The target is a PTS EIIB type-1 domain-containing protein from Aerococcaceae.

Target sequence: MDNSQIATQIVENIGKENIIDFTKCATRLRFKVKDESIINSALIEALDGVSGTTFLNNQFQVFVALGKIQKVFEEVKAIV

Starting antibody Fv, with VH and VL each numbered sequentially: VH: QVQLQQSGPELVKPGASVKISCKASGYNFAEYFTNWVKQRPGQGLEWIGRIIAYNDKTNYSEKFKGKATLTADKSSSTAYMHLSSLTSVDSAVYFCARDSHASPSPHEIDYWGQGTSVTVSS VL: DILLTQSPAILSVSPGERVSLSCRASQSVLNFLHWYQQRTNGSPRPLIKYSSILESGIPSRFSGSGSGTDFTLNINSVESEDIADYFCQQRLFDVTTFGAGTKLELK

Structure prediction before any mutation:
């Protein structure tokens, strides 16, 4: 999967309308969401370049490979 | 109701292979990871790996790479584990187990199969 | 891999006693530490998730605590049905590990 496909699948599985805000740190995309219980995190964890998800600090966080995270973040920004 | 029904006991000779099945019911099988866990008699649990039938993505414990191969069939809601080149150390009970979708992620295991006994006889 | 060390390996108790079972991680797993009960010849049963959240249907005599590297499972008054093996599991990333277990037995 290229970075655009990864970003599209992340946003699709969170739900575009479910995203309030998003940012990143060095290792994670961080999403503030309306309802975390509707997110199918297993389908996000199934993506190439994703090593896990976690819900911490009232954010849904997606671990993305270091070589991909900046580009995936920019692709998410273009969609949302 | 969520159920994981595993195939019956296997008695096999050294060097043989075995394929264990885990049939899921009561949930959308394709969208959940299914884990496989080994337990030798009187011993603890060892995680083998997991698979999601949505796209057949797998994660394996390094110890079990080359020993175990995980596959899944969406249409029958069944996960499979193939064990190759069996020796006495492979004699164990093998469980399949589903990852929860409850919050928060990452998820714990919430349902376990009944276990499949594999005995490798000399 | 994150190593989980459970102690004691075997704990002998009388009914009604309070017991504490330890699980220590080789590095922080935050609160992503879960406990399972396994009776003789049974499958593991979810007991406590995320260090301290009791699974549905588990008696209130069970509790869990801890975060980071040190975790505890408590049974405040042991009953005969609690005789089992107890395993901790960490799932912080895509590789999970289990502890070797604590066997709880009657004196």
């Amino acid at each position: 999967m290229d970075n655009s496909q990864i970003a599209t699948q992340i946003v699709e599985n969170i739900g575009k309308e479910n995203i309030i805000d998003f940012t990143k740190c060095a290792t994670r995309l961080r999403f503030k969401v309306k309802d975390e219980s509707i997110i199918n995190s297993a389908l996000i964890e199934a993506l190439d370049g994703v090593s896990g998800t976690t819900f911490l600090n009232n954010q849904f966080q997606v671990f993305v490979a270091l070589g991909k995270i900046q580009k995936v973040f920019e692709e998410v920004k273009a969609i949302v | 109701q969520v159920q994981l029904q595993q195939s019956g006991p296997e008695l096999v000779k050294p060097g043989a292979s075995v394929k264990i099945s885990c049939k899921a019911s009561g949930y959308n099988f394709a969208e959940y990871f299914t884990n496989w866990v080994k337990q030798r008699p009187g011993q603890g649990l060892e995680w083998i790996g997991r698979i999601i039938a949505y796209n057949d993505k797998t994660n394996y414990s390094e110890k079990f790479k080359g020993k175990a191969t995980l596959t899944a069939d969406k249409s029958s809601s069944t996960a499979y584990m193939h064990l190759s080149s069996l020796t006495s150390v492979d004699s164990a009970v093998y469980f399949c187990a589903r990852d929860s979708h409850a919050s928060p992620s990452p998820h714990e295991i919430d349902y376990w199969g009944q276990g499949t006994s594999v005995t490798v006889s000399s | 891999d994150i190593l989980l060390t459970q102690s004691p390996a075997i704990l002998s108790v009388s009914p009604g006693e309070r017991v504490s079972l330890s699980c220590r991680a080789s590095q922080s797993v935050l609160n992503f530490l879960h406990w399972y009960q396994q009776r003789t010849n049974g499958s593991p049963r979810p007991l406590i998730k995320y260090s301290s959240i009791l699974e549905s249907g588990i008696p209130s005599r069970f509790s869990g605590s801890g975060s980071g590297t040190d975790f505890t499972l408590n049974i405040n008054s042991v009953e005969s049905e609690d005789i089992a093996d107890y395993f901790c599991q960490q799932r912080l990333f895509d590789v999970t590990t289990f502890g070797a277990g604590t066997k709880l037995e009657l004196k």

All structures and binding effects here are computed, not measured, and may be mistaken.

What happens if we begin with VH p.Lys57Trp/p.Ser105Thr? The variant scores far below the starting design, which remains the template. VH Lys57, in CDR-H2, hydrogen-bonds to the backbone of target Glu45, Leu47 and Val50, while VH Ser105, in CDR-H3, bonds to target Thr53 and Phe55. The variant cannot be placed reliably, and either swap could be responsible.

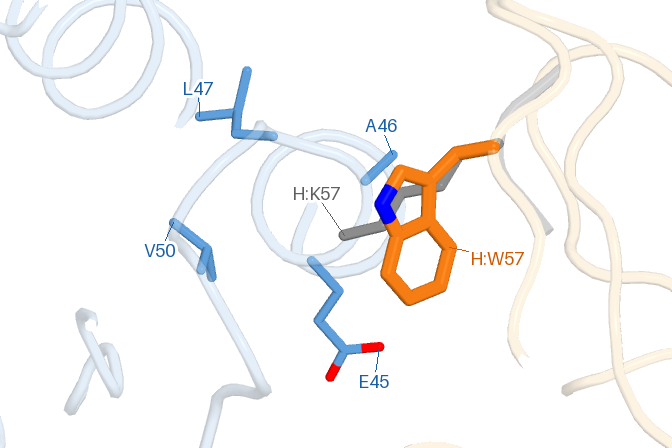
VH p.Lys57Trp by target Glu45, Ala46, Leu47 and Val50, with the old side chain gray, the new orange and the target blue. Only one of the repeated predictions is pictured each time, with dashes for its possible hydrogen bonds; the text follows the consensus of the predictions, so the two can differ.

How does VH p.Phe33Arg fare in CDR-H1? It is predicted to diminish binding. Phenylalanine rests against Ala42 and Glu45 on a target helix. Arginine keeps the Ala42 contact and forms a salt bridge to Glu45, which apparently does not replace the ring's packing.

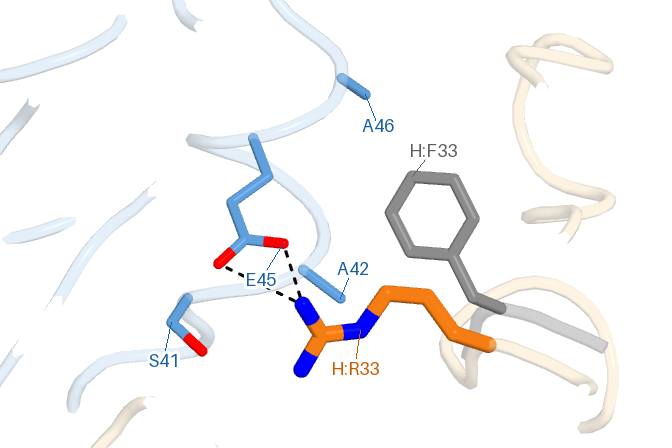
VH p.Phe33Arg beside target Ser41, Ala42, Glu45 and Ala46.

What about VH p.Ser103Ala in CDR-H3? Predicted binding is essentially unchanged, and the template stays. Serine only grazes target Glu36, and alanine grazes Glu36 and Ser37, so the hydroxyl seems to contribute little in this pose.

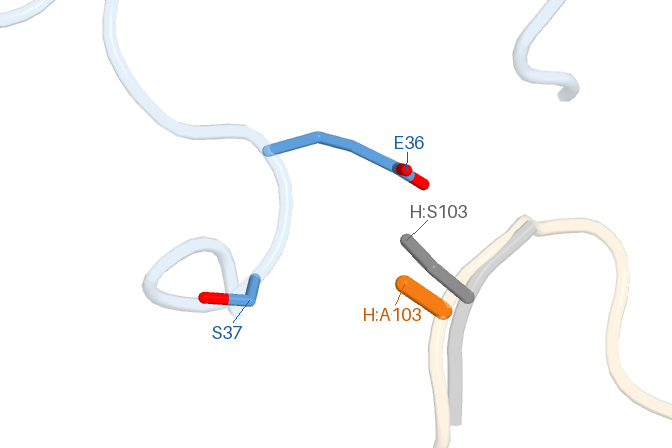
VH p.Ser103Ala near target Glu36 and Ser37.

Where does VH p.Phe33Leu/VL p.Asp94Phe take us? The result is expected to be a weaker binder. In CDR-L3, VL Phe94 settles against target Ser51, which aspartate scarcely reached. VH Leu33, however, holds target Ala42 without Glu45. That loss may outweigh the gain, though this step cannot separate them.

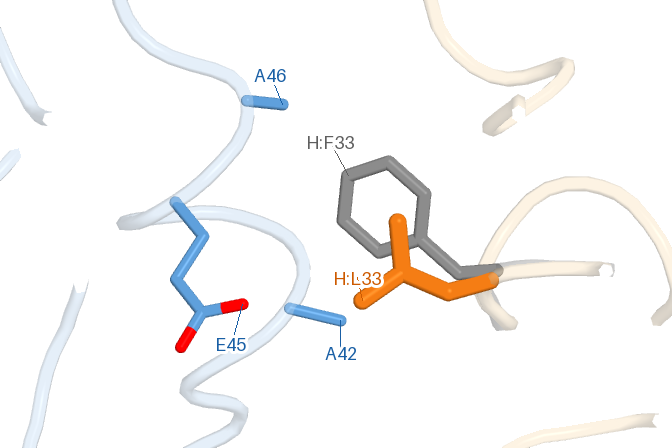
VH p.Phe33Leu beside target Ala42, Glu45 and Ala46.

And if the step is VH p.Phe33Tyr/p.Ser103Lys? It scores below the template. VH Lys103 adds packing on target Glu36 and Ser37 and a hydrogen bond to the Ile39 backbone. VH Tyr33, despite its ring, loses target Glu45. The added hydroxyl may fit poorly, but the lysine could also carry a cost.

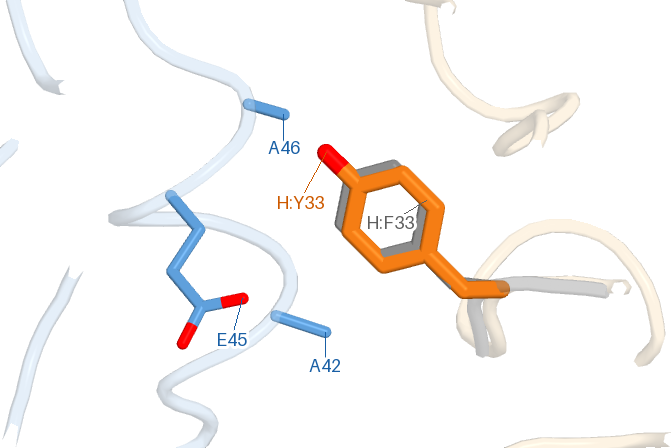
VH p.Phe33Tyr beside target Ala42, Glu45 and Ala46.

What does VH p.Ser105Ala do? This swap is predicted to diminish binding. Alanine retains the packing on target Thr53 and the backbone pairing with Phe55, but has no hydroxyl to bond with Thr53. That bond probably matters in this pose, although contacts also shift elsewhere: VH Glu31 leaves target Leu43, and VH Ile52 reaches target Ala46.

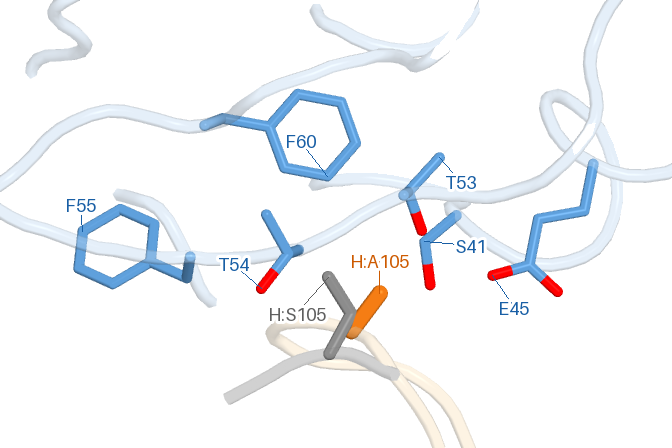
VH p.Ser105Ala among target Ser41, Glu45, Thr53, Thr54, Phe55 and Phe60.

How does CDR-H3 respond to VH p.Ser103Asn/p.Pro106Arg? We get a design expected to be a weaker binder. VH Pro106 lay against Thr54 on a target strand, whereas arginine finds no lasting partner, and VH Asn103 merely brushes target Ser41. Losing proline's packing or rigidity is a plausible cause.

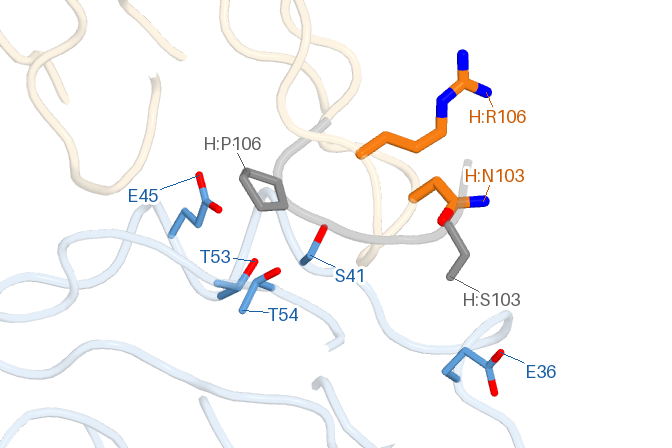
VH p.Ser103Asn/p.Pro106Arg near target Glu36, Ser41, Glu45, Thr53 and Thr54.

What should we expect from VH p.Lys57Glu/p.Ser105Gln? It scores far below the template, and no trustworthy pose emerges. Glutamate cannot donate hydrogen bonds to backbone carbonyls as lysine can, and glutamine may be too long for serine's place by target Thr53. Neither explanation is tested alone.

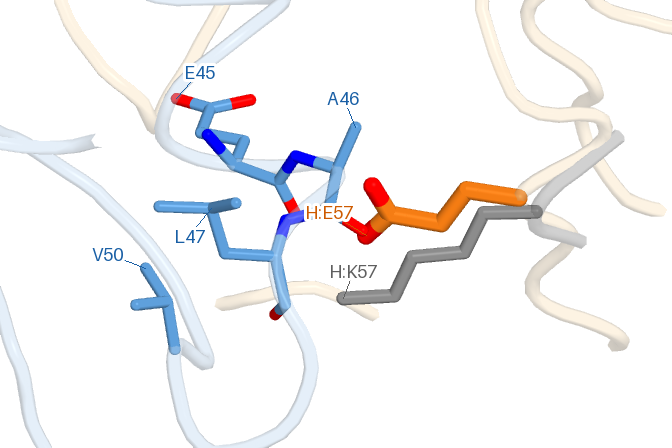
VH p.Lys57Glu, laid onto the earlier design's pose, by target Glu45, Ala46, Leu47 and Val50.

What comes of VH p.His101Asn/p.Pro104Ala? The pair is predicted to boost binding and becomes the template. Histidine hardly reached target Asn40 and Ala42, but VH Asn101 packs against and hydrogen-bonds to Asn40, and its backbone bonds to Ser41. VH Ala104 gives up proline's packing on target Phe55, and VH Pro106 loosens from Thr54, while VH Ser103 now lies against target Ile39 and Phe60. The loop seems to reseat itself, and the credit belongs to the pair.

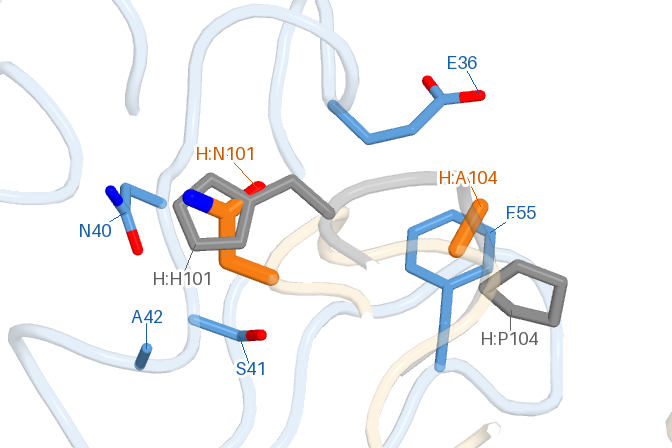
VH p.His101Asn/p.Pro104Ala among target Glu36, Asn40, Ser41, Ala42 and Phe55.

Next door, what is the effect of VH p.Ala102Ser? The variant scores below the new template. Alanine lightly touches target Ile39 and Ser41, and serine only Ser41. Other CDR-H3 residues actually gain contacts with target Thr53 and Thr54, so the contacts leave this decline unexplained.

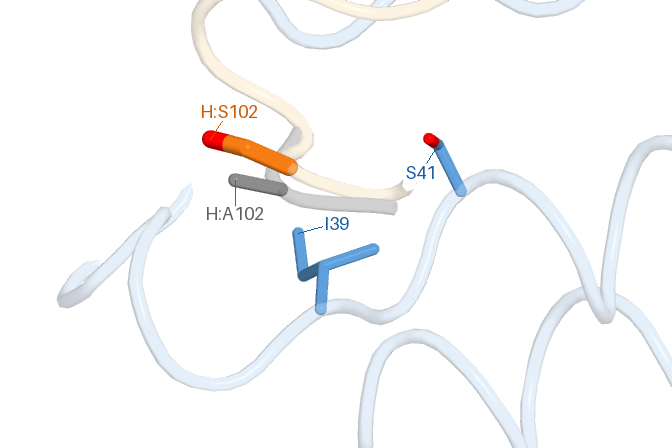
VH p.Ala102Ser near target Ile39 and Ser41.

How does VH p.Ser103Asn/p.Pro106Tyr compare? This design is expected to be a much weaker binder. VH Ser103 had been bonding to the target's Glu36 backbone and packing on Ile39 and Phe60; asparagine packs only on Ser37. VH Tyr106 loses even proline's light contacts, and VH Asn101 loses part of its hold on target Asn40 and Ser41. The larger side chains may together unseat the loop.

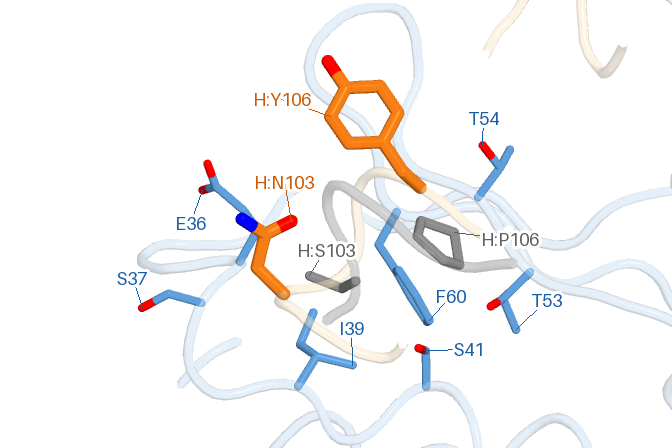
VH p.Ser103Asn/p.Pro106Tyr among target Glu36, Ser37, Ile39, Ser41, Thr53, Thr54 and Phe60.

What if we try VH p.Phe33Ile? It is predicted to diminish binding, even though VH Arg50 gains a salt bridge to target Glu45. Isoleucine touches target Ala42 but, like arginine, leucine and tyrosine, lacks phenylalanine's packing on Glu45. An unsubstituted ring seems to fit this helix face best.

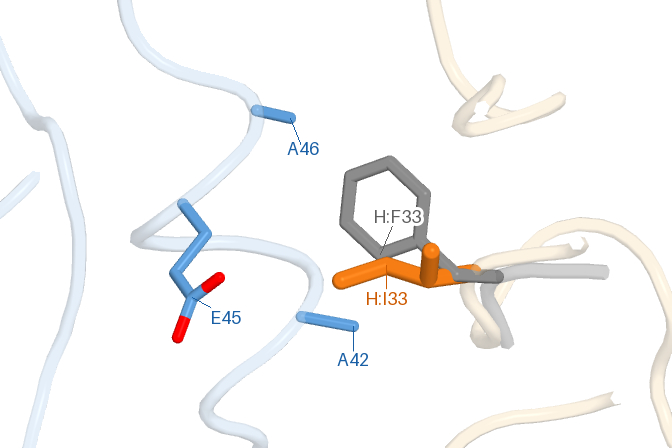
VH p.Phe33Ile beside target Ala42, Glu45 and Ala46.

What does VL p.Asp94Phe do alone? It scores above the template and is carried forward. The ring packs on target Ser51, which aspartate only skimmed, and removes a negative charge facing an acidic target. Target Glu45 trades its salt bridge with VL Arg91 for one with VH Arg50, and VH Ile52 gains target Ala46. This suggests that VH Leu33 was the liability in the earlier pairing, although the template has since changed.

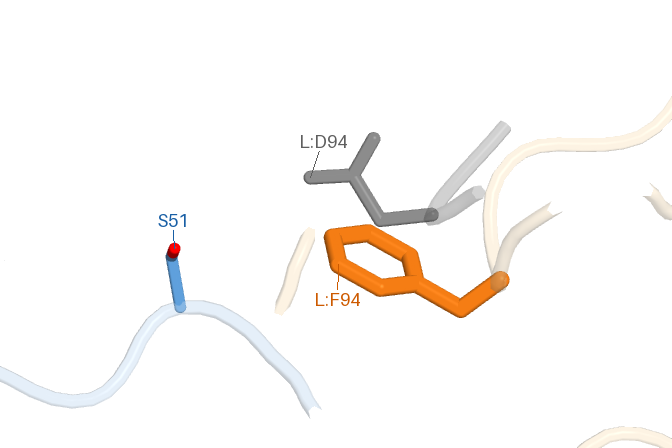
VL p.Asp94Phe by target Ser51, with the old binder laid onto the new pose.

Where does VH p.Ala104Arg/VL p.Phe93Leu lead? The variant is expected to be a stronger binder, and both swaps join the template. Where alanine made glancing contact, VH Arg104 packs on target Glu36 and Phe55 and forms a salt bridge to Glu36. VL Leu93 keeps target Phe63 while releasing Ser51 and Gly52. Arginine's reach and charge offer the likelier explanation, but the swaps are not separated.

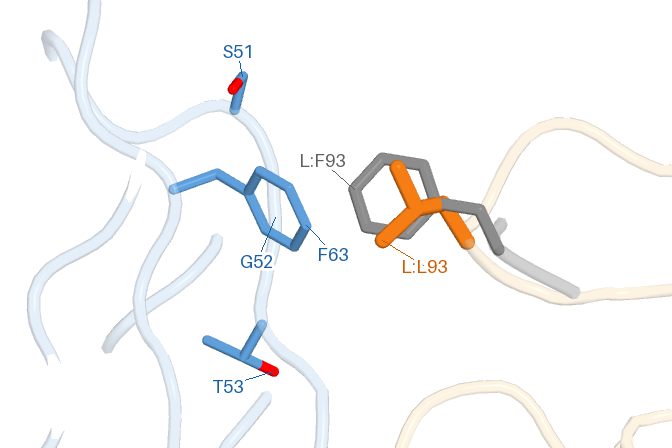
VL p.Phe93Leu near target Ser51, Gly52, Thr53 and Phe63.

What follows from VH p.Lys57Leu/p.Arg104Trp? Predicted binding is sharply diminished, and the complex cannot be modelled with confidence. Leucine cannot make lysine's bonds to the target backbone, and tryptophan cannot form a salt bridge with target Glu36. Every replacement of VH Lys57 has gone this way, though always alongside another swap.

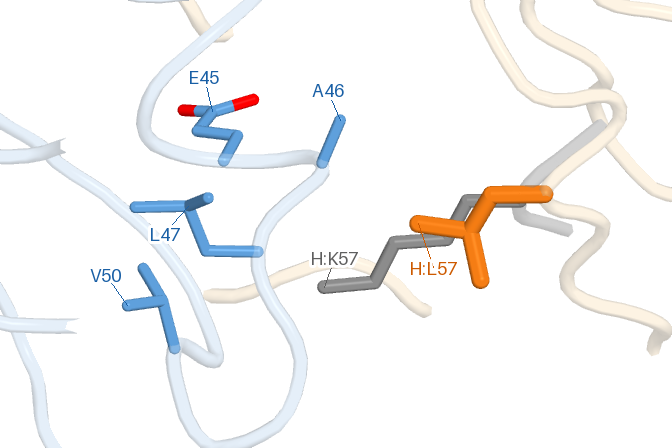
VH p.Lys57Leu by target Glu45, Ala46, Leu47 and Val50.

How about VH p.Asn101Gly? It scores far below the template. Asparagine packs on target Asn40 and bonds through its backbone to Ser41, while glycine keeps no stable contact. Since even the backbone bonds vanish, the side chain probably helps hold the loop in shape.

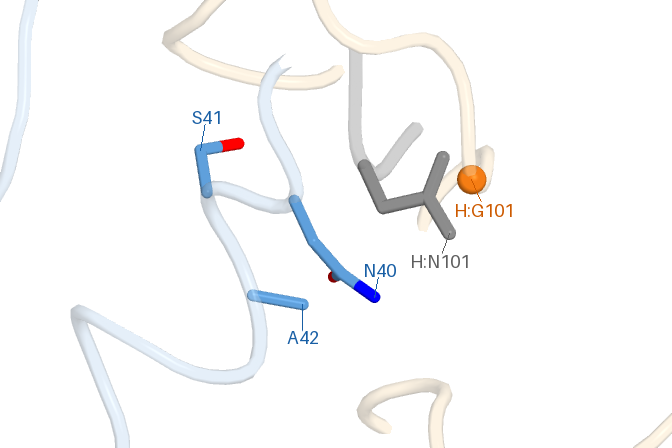
VH p.Asn101Gly near target Asn40, Ser41 and Ala42.

What does VH p.Glu31Thr bring to CDR-H1? It scores level with the template and is not kept. Both residues pack on target Leu43. Threonine adds a bond from its backbone to target Asn40, while VL Phe32 loses target Leu56, and these changes may cancel.

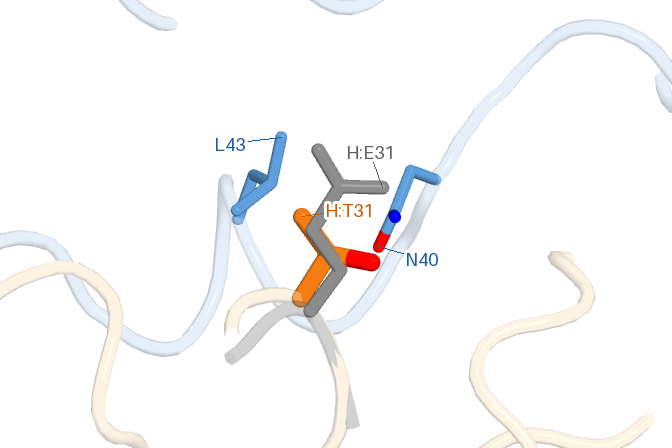
VH p.Glu31Thr near target Asn40 and Leu43.

What happens with VH p.Arg104Pro, which restores the starting residue? It is predicted to diminish binding greatly. Proline loses the salt bridge to target Glu36 and barely reaches Phe55. VH Ser105 and Pro106 recover their original contacts with the target strand, but VH Asn101 lets go of target Asn40 and Ser41. Proline appears to pull the loop back toward its earlier arrangement.

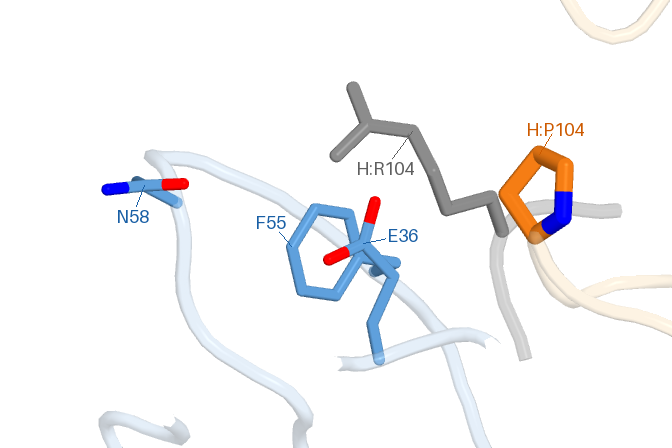
VH p.Arg104Pro near target Glu36, Phe55 and Asn58.

The best design overall carries VH p.His101Asn/p.Pro104Arg and VL p.Phe93Leu/p.Asp94Phe. It is expected to be a much stronger binder than the start, and its interface is modelled with confidence.

Final sequence: VH: QVQLQQSGPELVKPGASVKISCKASGYNFAEYFTNWVKQRPGQGLEWIGRIIAYNDKTNYSEKFKGKATLTADKSSSTAYMHLSSLTSVDSAVYFCARDSNASRSPHEIDYWGQGTSVTVSS VL: DILLTQSPAILSVSPGERVSLSCRASQSVLNFLHWYQQRTNGSPRPLIKYSSILESGIPSRFSGSGSGTDFTLNINSVESEDIADYFCQQRLLFVTTFGAGTKLELK

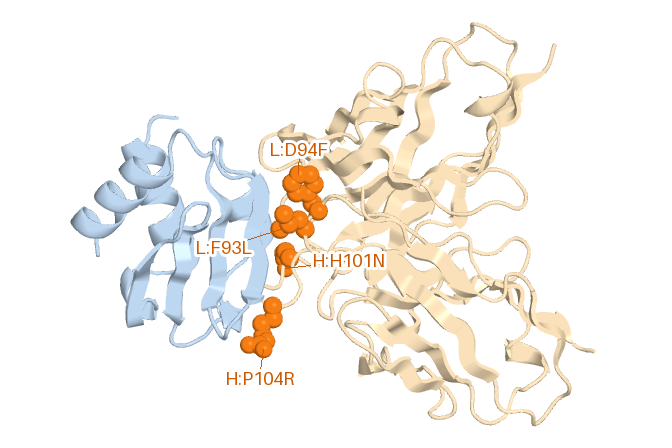
The final complex, with the target pale blue, the binder pale orange and side chains that differ from the start as orange spheres.

So what does this target want? Along its helix, the predictions favor phenylalanine at VH 33 over target Ala42 and Glu45, with VH Arg50 pairing with Glu45. They also favor keeping VH Lys57 to donate hydrogen bonds to the target backbone at Glu45, Leu47 and Val50, though that evidence comes from paired swaps.

In CDR-H3, they favor asparagine at VH 101 against target Asn40 and Ser41, the small VH Ala102 and Ser103, and a long, positive arginine at VH 104 reaching target Glu36 and Phe55. On the target's strands, they favor hydrophobic partners: VL Phe94 on Ser51, VL Leu93 on Phe63 and VL Phe32 on Leu56. VH 31 accepts glutamate or threonine.

The predictions argue against replacing VH Phe33, placing glycine at VH 101 or proline at VH 104, and enlarging VH 103 and 106 together. An added salt bridge or hydrogen bond is no guarantee of better predicted binding when existing packing or loop shape is lost in exchange.